Substitutions in a nanobody against a bacterial DUF86 protein

The starting design was a nanobody modelled against a largely helical face of a bacterial DUF86 domain-containing protein. None of these designs was made or assayed, so all structures and binding effects are predictions. Numbering is sequential along each chain, with no antibody scheme applied.

Target sequence: MPSRDWQNRVRDVLTAIVEIREFTNGITFEQFQADRKTISAVLYNLAMIGEAVRIIPPDLEASHPEIPWNDMRGMRNIVIHEYFQVNLSIIWQTIQEDLVSLEFSLRQLLDP

Starting nanobody: QVQLQESGGGLVQPGGSLRLSCAASGFLSLFDTLSWVRQAPGEGREWVSSINNIDGTIYYADSVKGRFTIARDNVKNTLYLLMDSLKSDDTAVYYCARKNYSRNPPLSWGQGTQVTVSS

Co-folded model of the target and the binder:
């Protein structure tokens, strides 16, 4: 299957999700809260998700309303807002649930 | 699942103020957008204000800009709407809504709280 610009951006999102999972694998929420290096790495990868989806074609977005394109794009600025006023439970919940759902949807998009 | 419960509605005179609260139970995440939406008698639902959980960006409908203030308390999982300079046009049931396309259902509503502005 020939690669397209948007397909490579979707693969970039999937890479960021895999990185986040690897960084948080096997730790508890309490350990996450205490680990500033891991928090920073997670926040960076969340922001990279937002950067990767910046150029997704509008017709692709329209045909896949189940994918939260606008929410992903909003993550570009997450570092500014979450680092200083962060409720880490919100970040943790996103990792444990939203990113799992997102990963499934994006893999389906690449391999219909 | 997120459950939403509004409170703080009531009867006020024109020019008065009210503060609405929306308690969220369950798990909020970055993909949640929290909103106030109102429905006047015989009308459809009208979006009032939103706050995006990712970056905290706040939006207002033109009809309420400068008079209403949305805020959230992430520790308490509570959304607020401070309504000042109330007008008869503001009479409606006010709903708290949560949108997250990564969840099923993607849109959740509270039960609503009645605001009545009457002289």
């Amino acid at each position: 299957m020939p690669s397209r610009d948007w397909q490579n951006r979707v693969r970039d999102v999937l890479t960021a999700i895999v990185e986040i999972r690897e960084f948080t694998n096997g730790i508890t929420f309490e350990q996450f809260q205490a680990d500033r290096k891991t928090i920073s790495a997670v926040l960076y990868n969340l922001a990279m998700i937002g950067e990767a989806v910046r150029i997704i074609p509008p017709d692709l977005e329209a045909s896949h309303p189940e994918i939260p394109w606008n929410d992903m794009r909003g993550m570009r600025n997450i570092v500014i807002h979450e680092y200083f006023q962060v409720n880490l439970s919100i970040i943790w919940q996103t990792i444990q649930e939203d990113l799992v759902s997102l990963e499934f949807s994006l893999r389906q998009l690449l391999d219909p | 699942q997120v459950q939403l419960q509004e409170s703080g509605g009531g009867l006020v005179q024109p020019g008065g103020s009210l503060r609405l609260s929306c308690a969220a139970s369950g798990f909020l995440s970055l993909f949640d957008t929290l909103s106030w939406v109102r429905q006047a008698p015989g009308e459809g639902r009208e979006w009032v204000s939103s706050i995006n959980n990712i970056d905290g960006t706040i939006y207002y409908a033109d009809s309420v800009k400068g008079r209403f203030t949305i805020a959230r308390d992430n520790v308490k999982n509570t959304l607020y709407l401070l309504m000042d300079s109330l007008k008869s046009d503001d009479t409606a049931v006010y709903y708290c809504a949560r949108k997250n396309y990564s969840r099923n259902p993607p849109l959740s509503w509270g039960q609503g709280t009645q605001v009545t502005v009457s002289s």

In CDR1, F27 lay against target Q93, S29 hydrogen-bonded to target D98, and L30 and F31 covered largely nonpolar patches. I54 of CDR2 met target D71, G74 and M75, while framework N74 touched target I90. From CDR3, S102 and R103 both reached target D98.

The first variant, F31->L, replaced a ring that contacted target P68, D71, M75, D98 and L102. Predicted affinity decreased. The variant could not be placed reliably, perhaps because leucine was too small to span this patch.

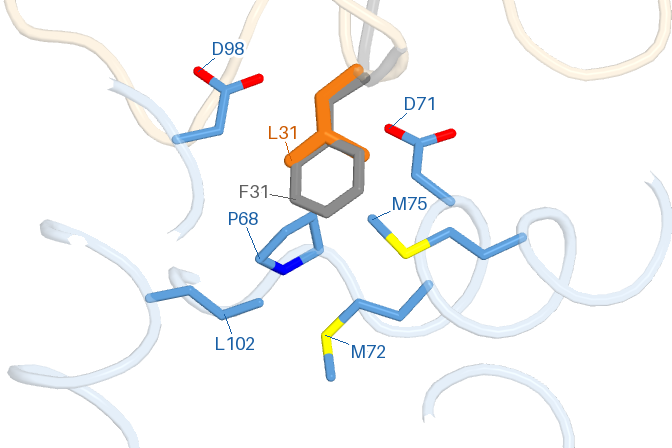
F31->L near target P68, M75 and L102, with the old side chain gray, the new one orange and target residues blue. Dashes in these pictures mark polar contacts in a single prediction; only those that persist from model to model count as bonds in the text.

L30->G removed a side chain lying against target I78, I90, I91 and T94. Predicted binding was essentially unchanged, and the starting design remained the current lead. Glycine kept the backbone hydrogen bond to target T94, and both G30 and F31 gained backbone bonds to target D98, possibly offsetting the lost packing.

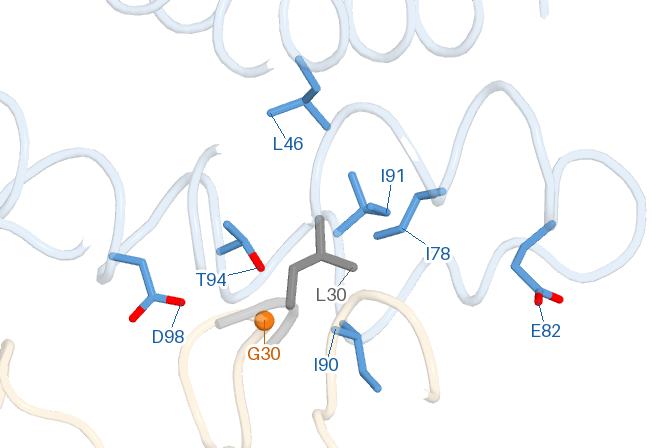
L30->G beside target I78, I90, T94 and D98.

L30->F + S102->E + R103->K altered the same leucine, a serine touching target D98 and S101, and an arginine salt-bridged to target D98. The predicted effect was negative. No dependable pose emerged, although a glutamate near that aspartate might have been repelled.

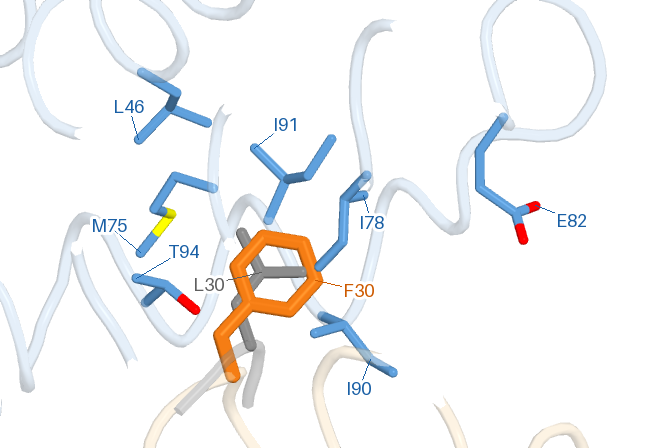
L30->F among target M75, I78, I90 and I91.

S29->T added a methyl group to a residue touching target Q93 and T94 and bonded to target D98. Predicted affinity increased, making this the current lead. Threonine kept the hydrogen bond and also packed against the aspartate, to which F31 gained a backbone bond. The branched side chain may have steadied the loop while preserving the hydroxyl.

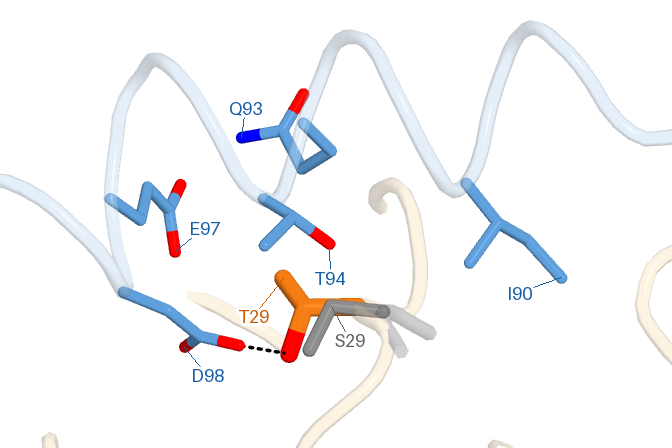
S29->T beside target Q93, T94 and D98.

F31->L + N52->T + S102->K combined the earlier ring replacement with changes to N52, which had no stable contact, and S102, now only grazing the target. Predicted binding was weaker. K102 hydrogen-bonded to target E66 and S105, but L31 lacked the ring's contacts with target P68, M75 and L102, probably the greater cost.

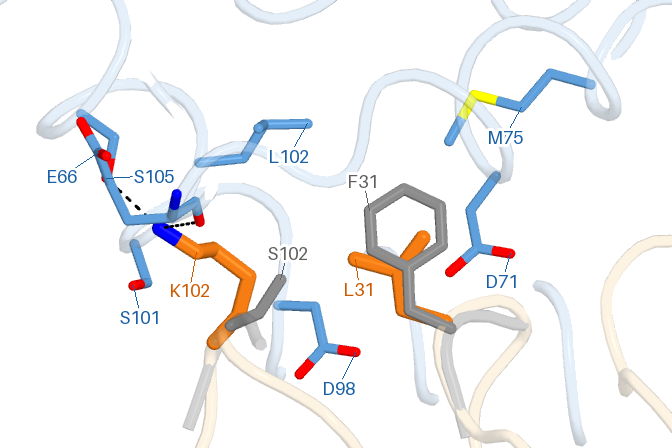
F31->L and S102->K with target E66, D71, D98 and S105.

L28->N + L30->F + N52->S changed a leucine skimming target S89, I90 and Q93, another seated against target M75, F84, I90, I91 and T94, and the unengaged N52. Predicted affinity decreased sharply. Without a trustworthy pose, the cause remained unclear.

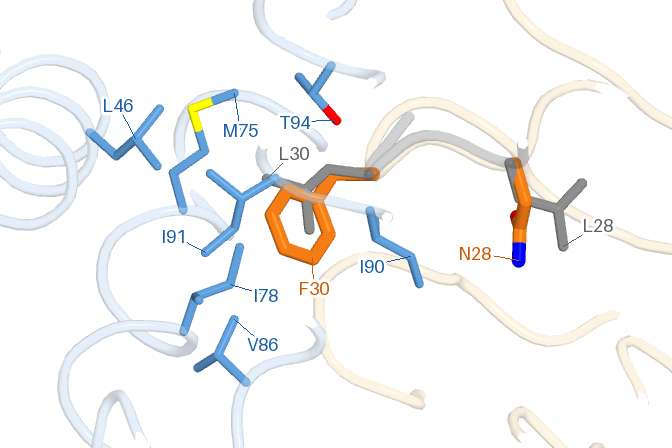
L30->F and L28->N near target M75, I78 and I90.

In N53->I + I54->V + Y101->W, the old isoleucine had contacted target D71, G74 and F84. The asparagine had only brushed target Y83 and F84, and the tyrosine target P65, E66 and P68. The combination was predicted to improve binding and became the current lead. I53 reached target I90, V54 met target G74 and M75, and W101 lay across target P68, S101 and L102. Broader nonpolar packing probably helped, though no single substitution could be credited.

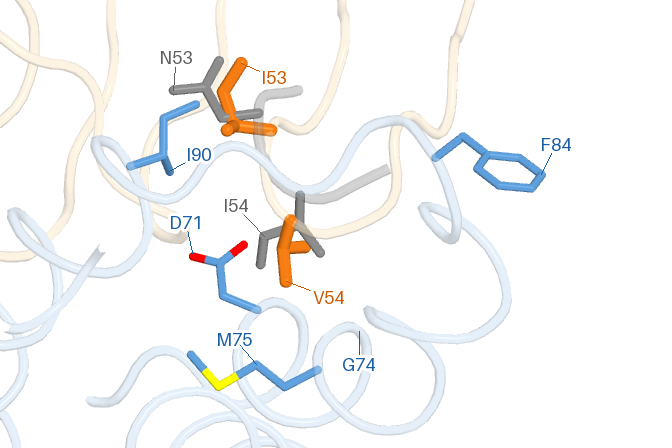
I54->V and N53->I with target G74, M75 and I90.

F27->G + T29->V + L30->W + S102->N changed CDR1 residues lying along target I90, Q93 and T94, with T29 and S102 both hydrogen-bonded to target D98. The predicted effect was strongly negative. W30 and N102 made new hydrogen bonds, but G27 scarcely reached target Q93 and V29 had no hydroxyl for target D98. Those losses, or tryptophan's bulk, may have outweighed the gains.

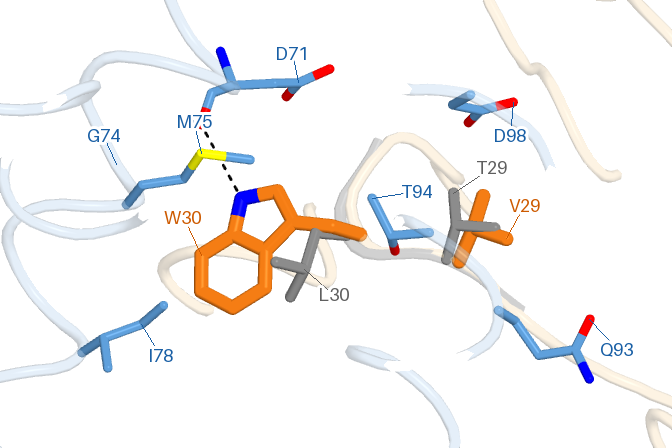
L30->W and T29->V near target D71, M75, T94 and D98.

Next came F31->I + I53->M + S102->K + R103->Y, affecting the ring on target M75, the contact with target I90, and polar links to target E97 and D98. Predicted binding was much weaker. K102 took over the salt bridges, but I31 lost target M75 and T94 and M53 hardly met target I90, suggesting that charge pairing could not replace close packing.

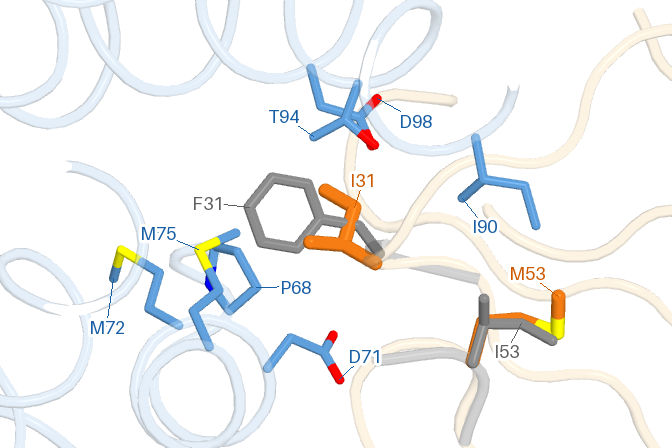
F31->I and I53->M with target P68, M75 and I90.

F31->L was then tried alone in the current lead, where the ring touched target P68, D71, M75, T94 and D98. It was again predicted to impair binding. Leucine missed target M75 and T94, and W101 lost target S101 and L102, so the phenylalanine may also have supported neighboring contacts.

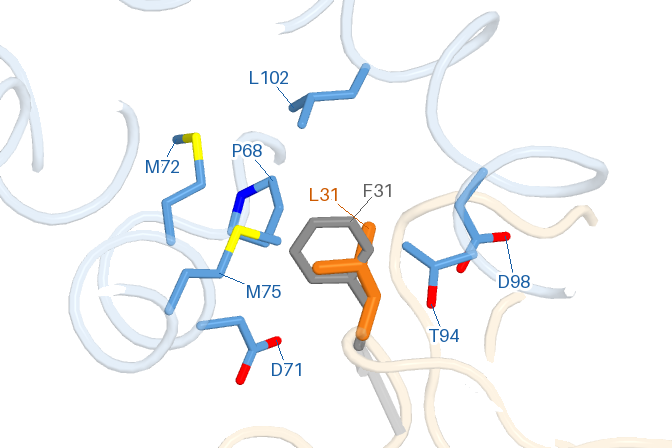
F31->L among target P68, D71, M75 and T94.

R103->S removed salt bridges to target E97 and D98. Predicted affinity held about level, and the current lead was retained. Serine made no lasting contact, implying that the bridges contributed little, as is common for ion pairs exposed to water.

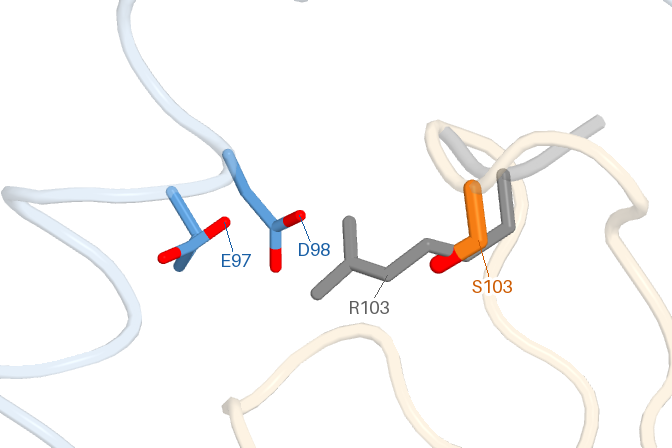
R103->S beside target E97 and D98.

F31->H + V54->Y + W101->F + R103->Y changed that arginine, both rings touching target P68, and the valine on target G74 and M75. A large decrease in predicted affinity followed. The binding geometry was uncertain, but polar histidine and bulky Y54 may have fitted poorly around target M75.

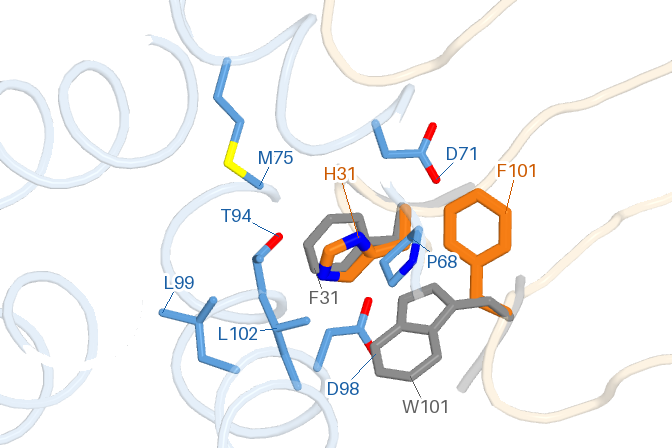
F31->H and W101->F, overlaid on the earlier pose, near target P68, M75 and L102.

L30->S put a small polar residue where leucine had touched target M75, I78, I90, I91 and T94. Predicted binding was far weaker, with no reliable placement. Because glycine had been tolerated in the starting design, lost bulk alone was an incomplete explanation. A hydroxyl may have been costly to bury, or glycine may have allowed a backbone adjustment that serine could not make.

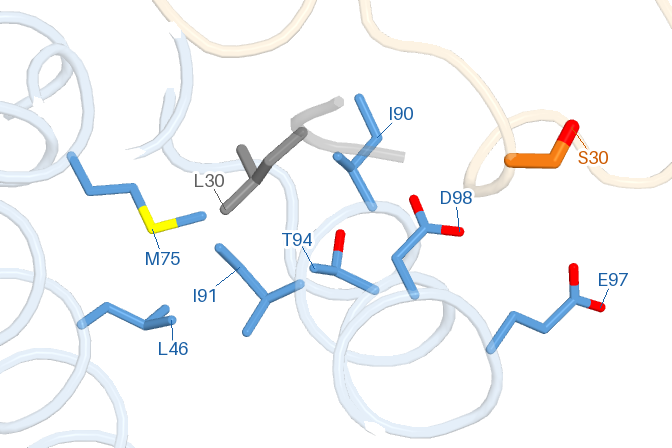
L30->S, overlaid on the earlier pose, near target M75, I90 and I91.

T29->N + V54->E + N100->S + S102->D replaced the valine beside target G74 and a set of residues hydrogen-bonded to target D98. This was predicted to impair binding severely. The pose was unresolved, but adding carboxylates near target D71 and D98 plausibly caused repulsion.

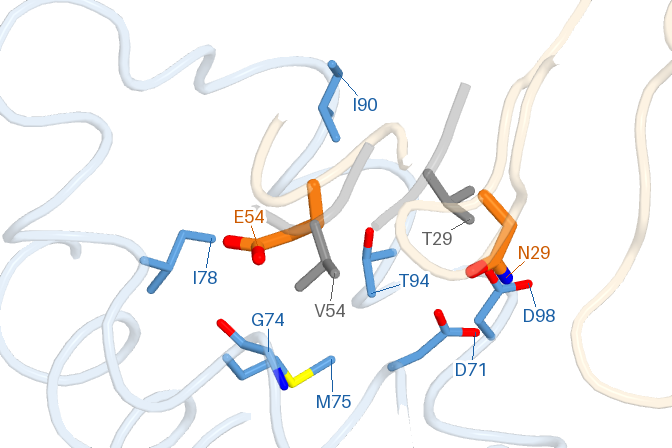
T29->N and V54->E, overlaid on the earlier pose, near target D71, G74 and D98.

N100->Y + W101->I + S102->H exchanged the tryptophan spanning target P68, S101 and L102 and its neighbors, both bonded to target D98. Predicted affinity decreased greatly. Y100 kept a hydrogen bond to that aspartate, but I101 reached only target P68, pointing to the loss of the broad indole ring as a likely cost.

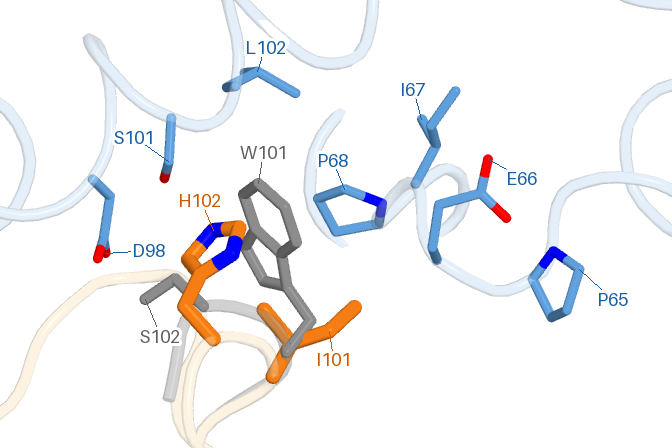
W101->I and S102->H with target P68, D98, S101 and L102.

L28->I + F31->S + R103->E altered a glancing contact with target I90 and Q93, the ring on target M75, and the arginine's salt bridges. The predicted effect was heavily negative, and no convincing complex formed. Serine probably left the ring's patch unfilled, while glutamate may have repelled target E97 and D98.

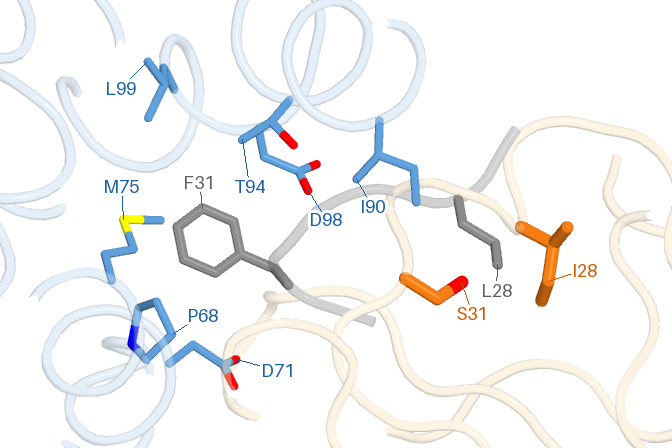
F31->S and L28->I, overlaid on the earlier pose, near target P68, M75 and I90.

In F27->Y + T29->P + V54->L + N100->Q, the old phenylalanine had touched target Q93, the valine target G74 and M75, and the other residues target D98. Binding was predicted to be much weaker. No clear pose explained why, though proline lacks threonine's hydroxyl and could have distorted CDR1.

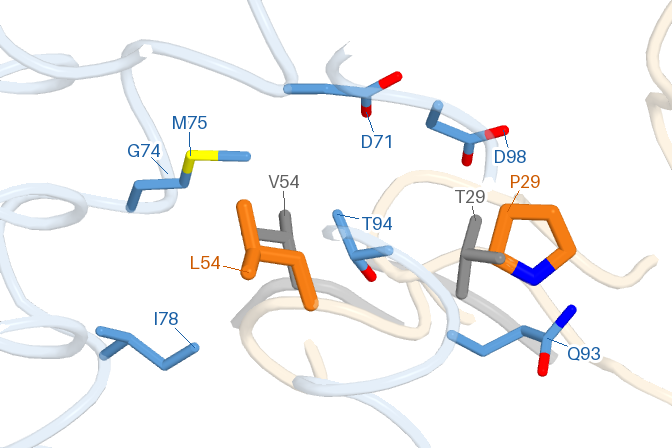
V54->L and T29->P, overlaid on the earlier pose, near target G74, M75 and D98.

F27->T + V54->D + W101->V changed the same phenylalanine and valine, plus the tryptophan on target P68, S101 and L102. Predicted affinity decreased. T27 gained target S89 and I90, but D54 sat near the like charge of target D71, and V101 lost target S101 and L102. Either could have been responsible.

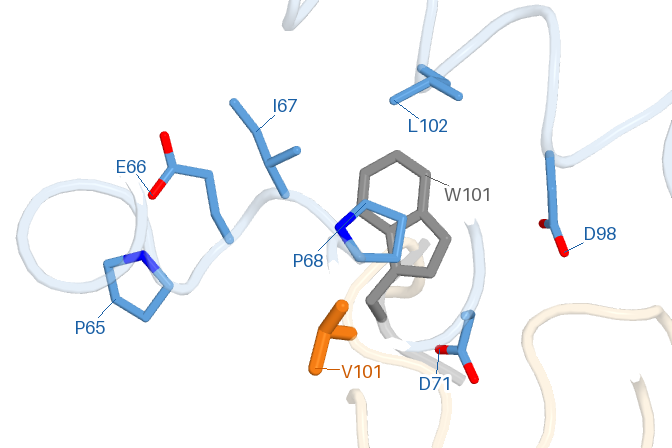
W101->V near target E66, P68 and L102.

N52->T + S102->K + N104->G + L107->D replaced the serine bonded to target D98 and three residues without stable target contacts. The predicted effect was positive, and the variant became the current lead. K102 formed a salt bridge with target D98, bonded to the backbone of target E97 and rested against target S101, while R103 gave up its bridges. W101 also gained a hydrogen bond to target D98. Lysine plausibly suited this acidic patch, but it had also appeared in two rejected variants, and the other substitutions, despite little or no target contact, may have reshaped the loops.

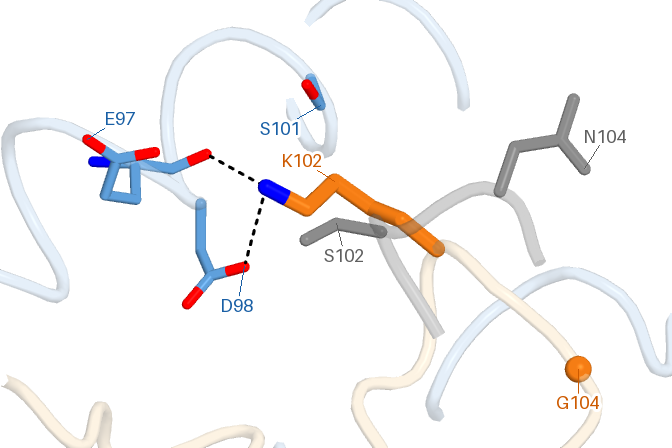
S102->K and N104->G with target E97, D98 and S101.

The best design therefore carried S29->T + N52->T + N53->I + I54->V + Y101->W + S102->K + N104->G + L107->D. Its interface was modelled with confidence, and its predicted binding was far stronger than that of the starting design.

Final nanobody: QVQLQESGGGLVQPGGSLRLSCAASGFLTLFDTLSWVRQAPGEGREWVSSITIVDGTIYYADSVKGRFTIARDNVKNTLYLLMDSLKSDDTAVYYCARKNWKRGPPDSWGQGTQVTVSS

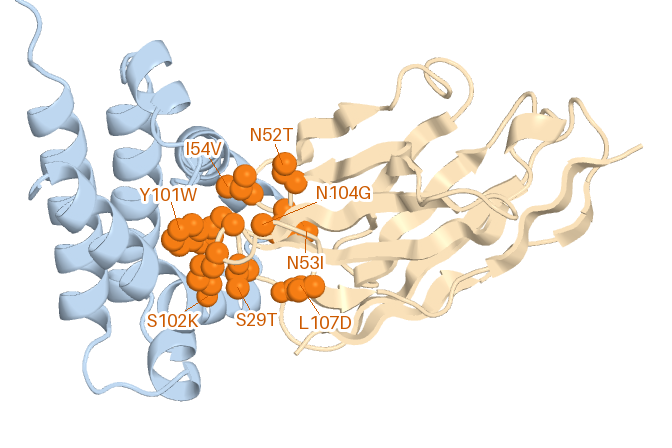
The final complex, with the target pale blue, the nanobody pale orange and side chains differing from the start as orange spheres.

Against this target, the predictions favored nonpolar packing combined with hydrogen bonds converging on target D98. Binder position 31 preferred phenylalanine over target P68 and M75, and position 29 preferred threonine to serine. Leucine at 30 covered target I90 and I91, where glycine was tolerated early but serine was later strongly disfavored. On the less direct evidence of combined substitutions, the predictions also favored a binder with isoleucine at 53, compact valine at 54, hydrogen-bonding asparagine at 100, broad tryptophan at 101 and lysine at 102, while arginine at 103 appeared dispensable. They argued against smaller side chains at 31 or 101, aromatic rings at 30, losing the hydroxyl at 29, and acidic residues facing target D71, E97 or D98.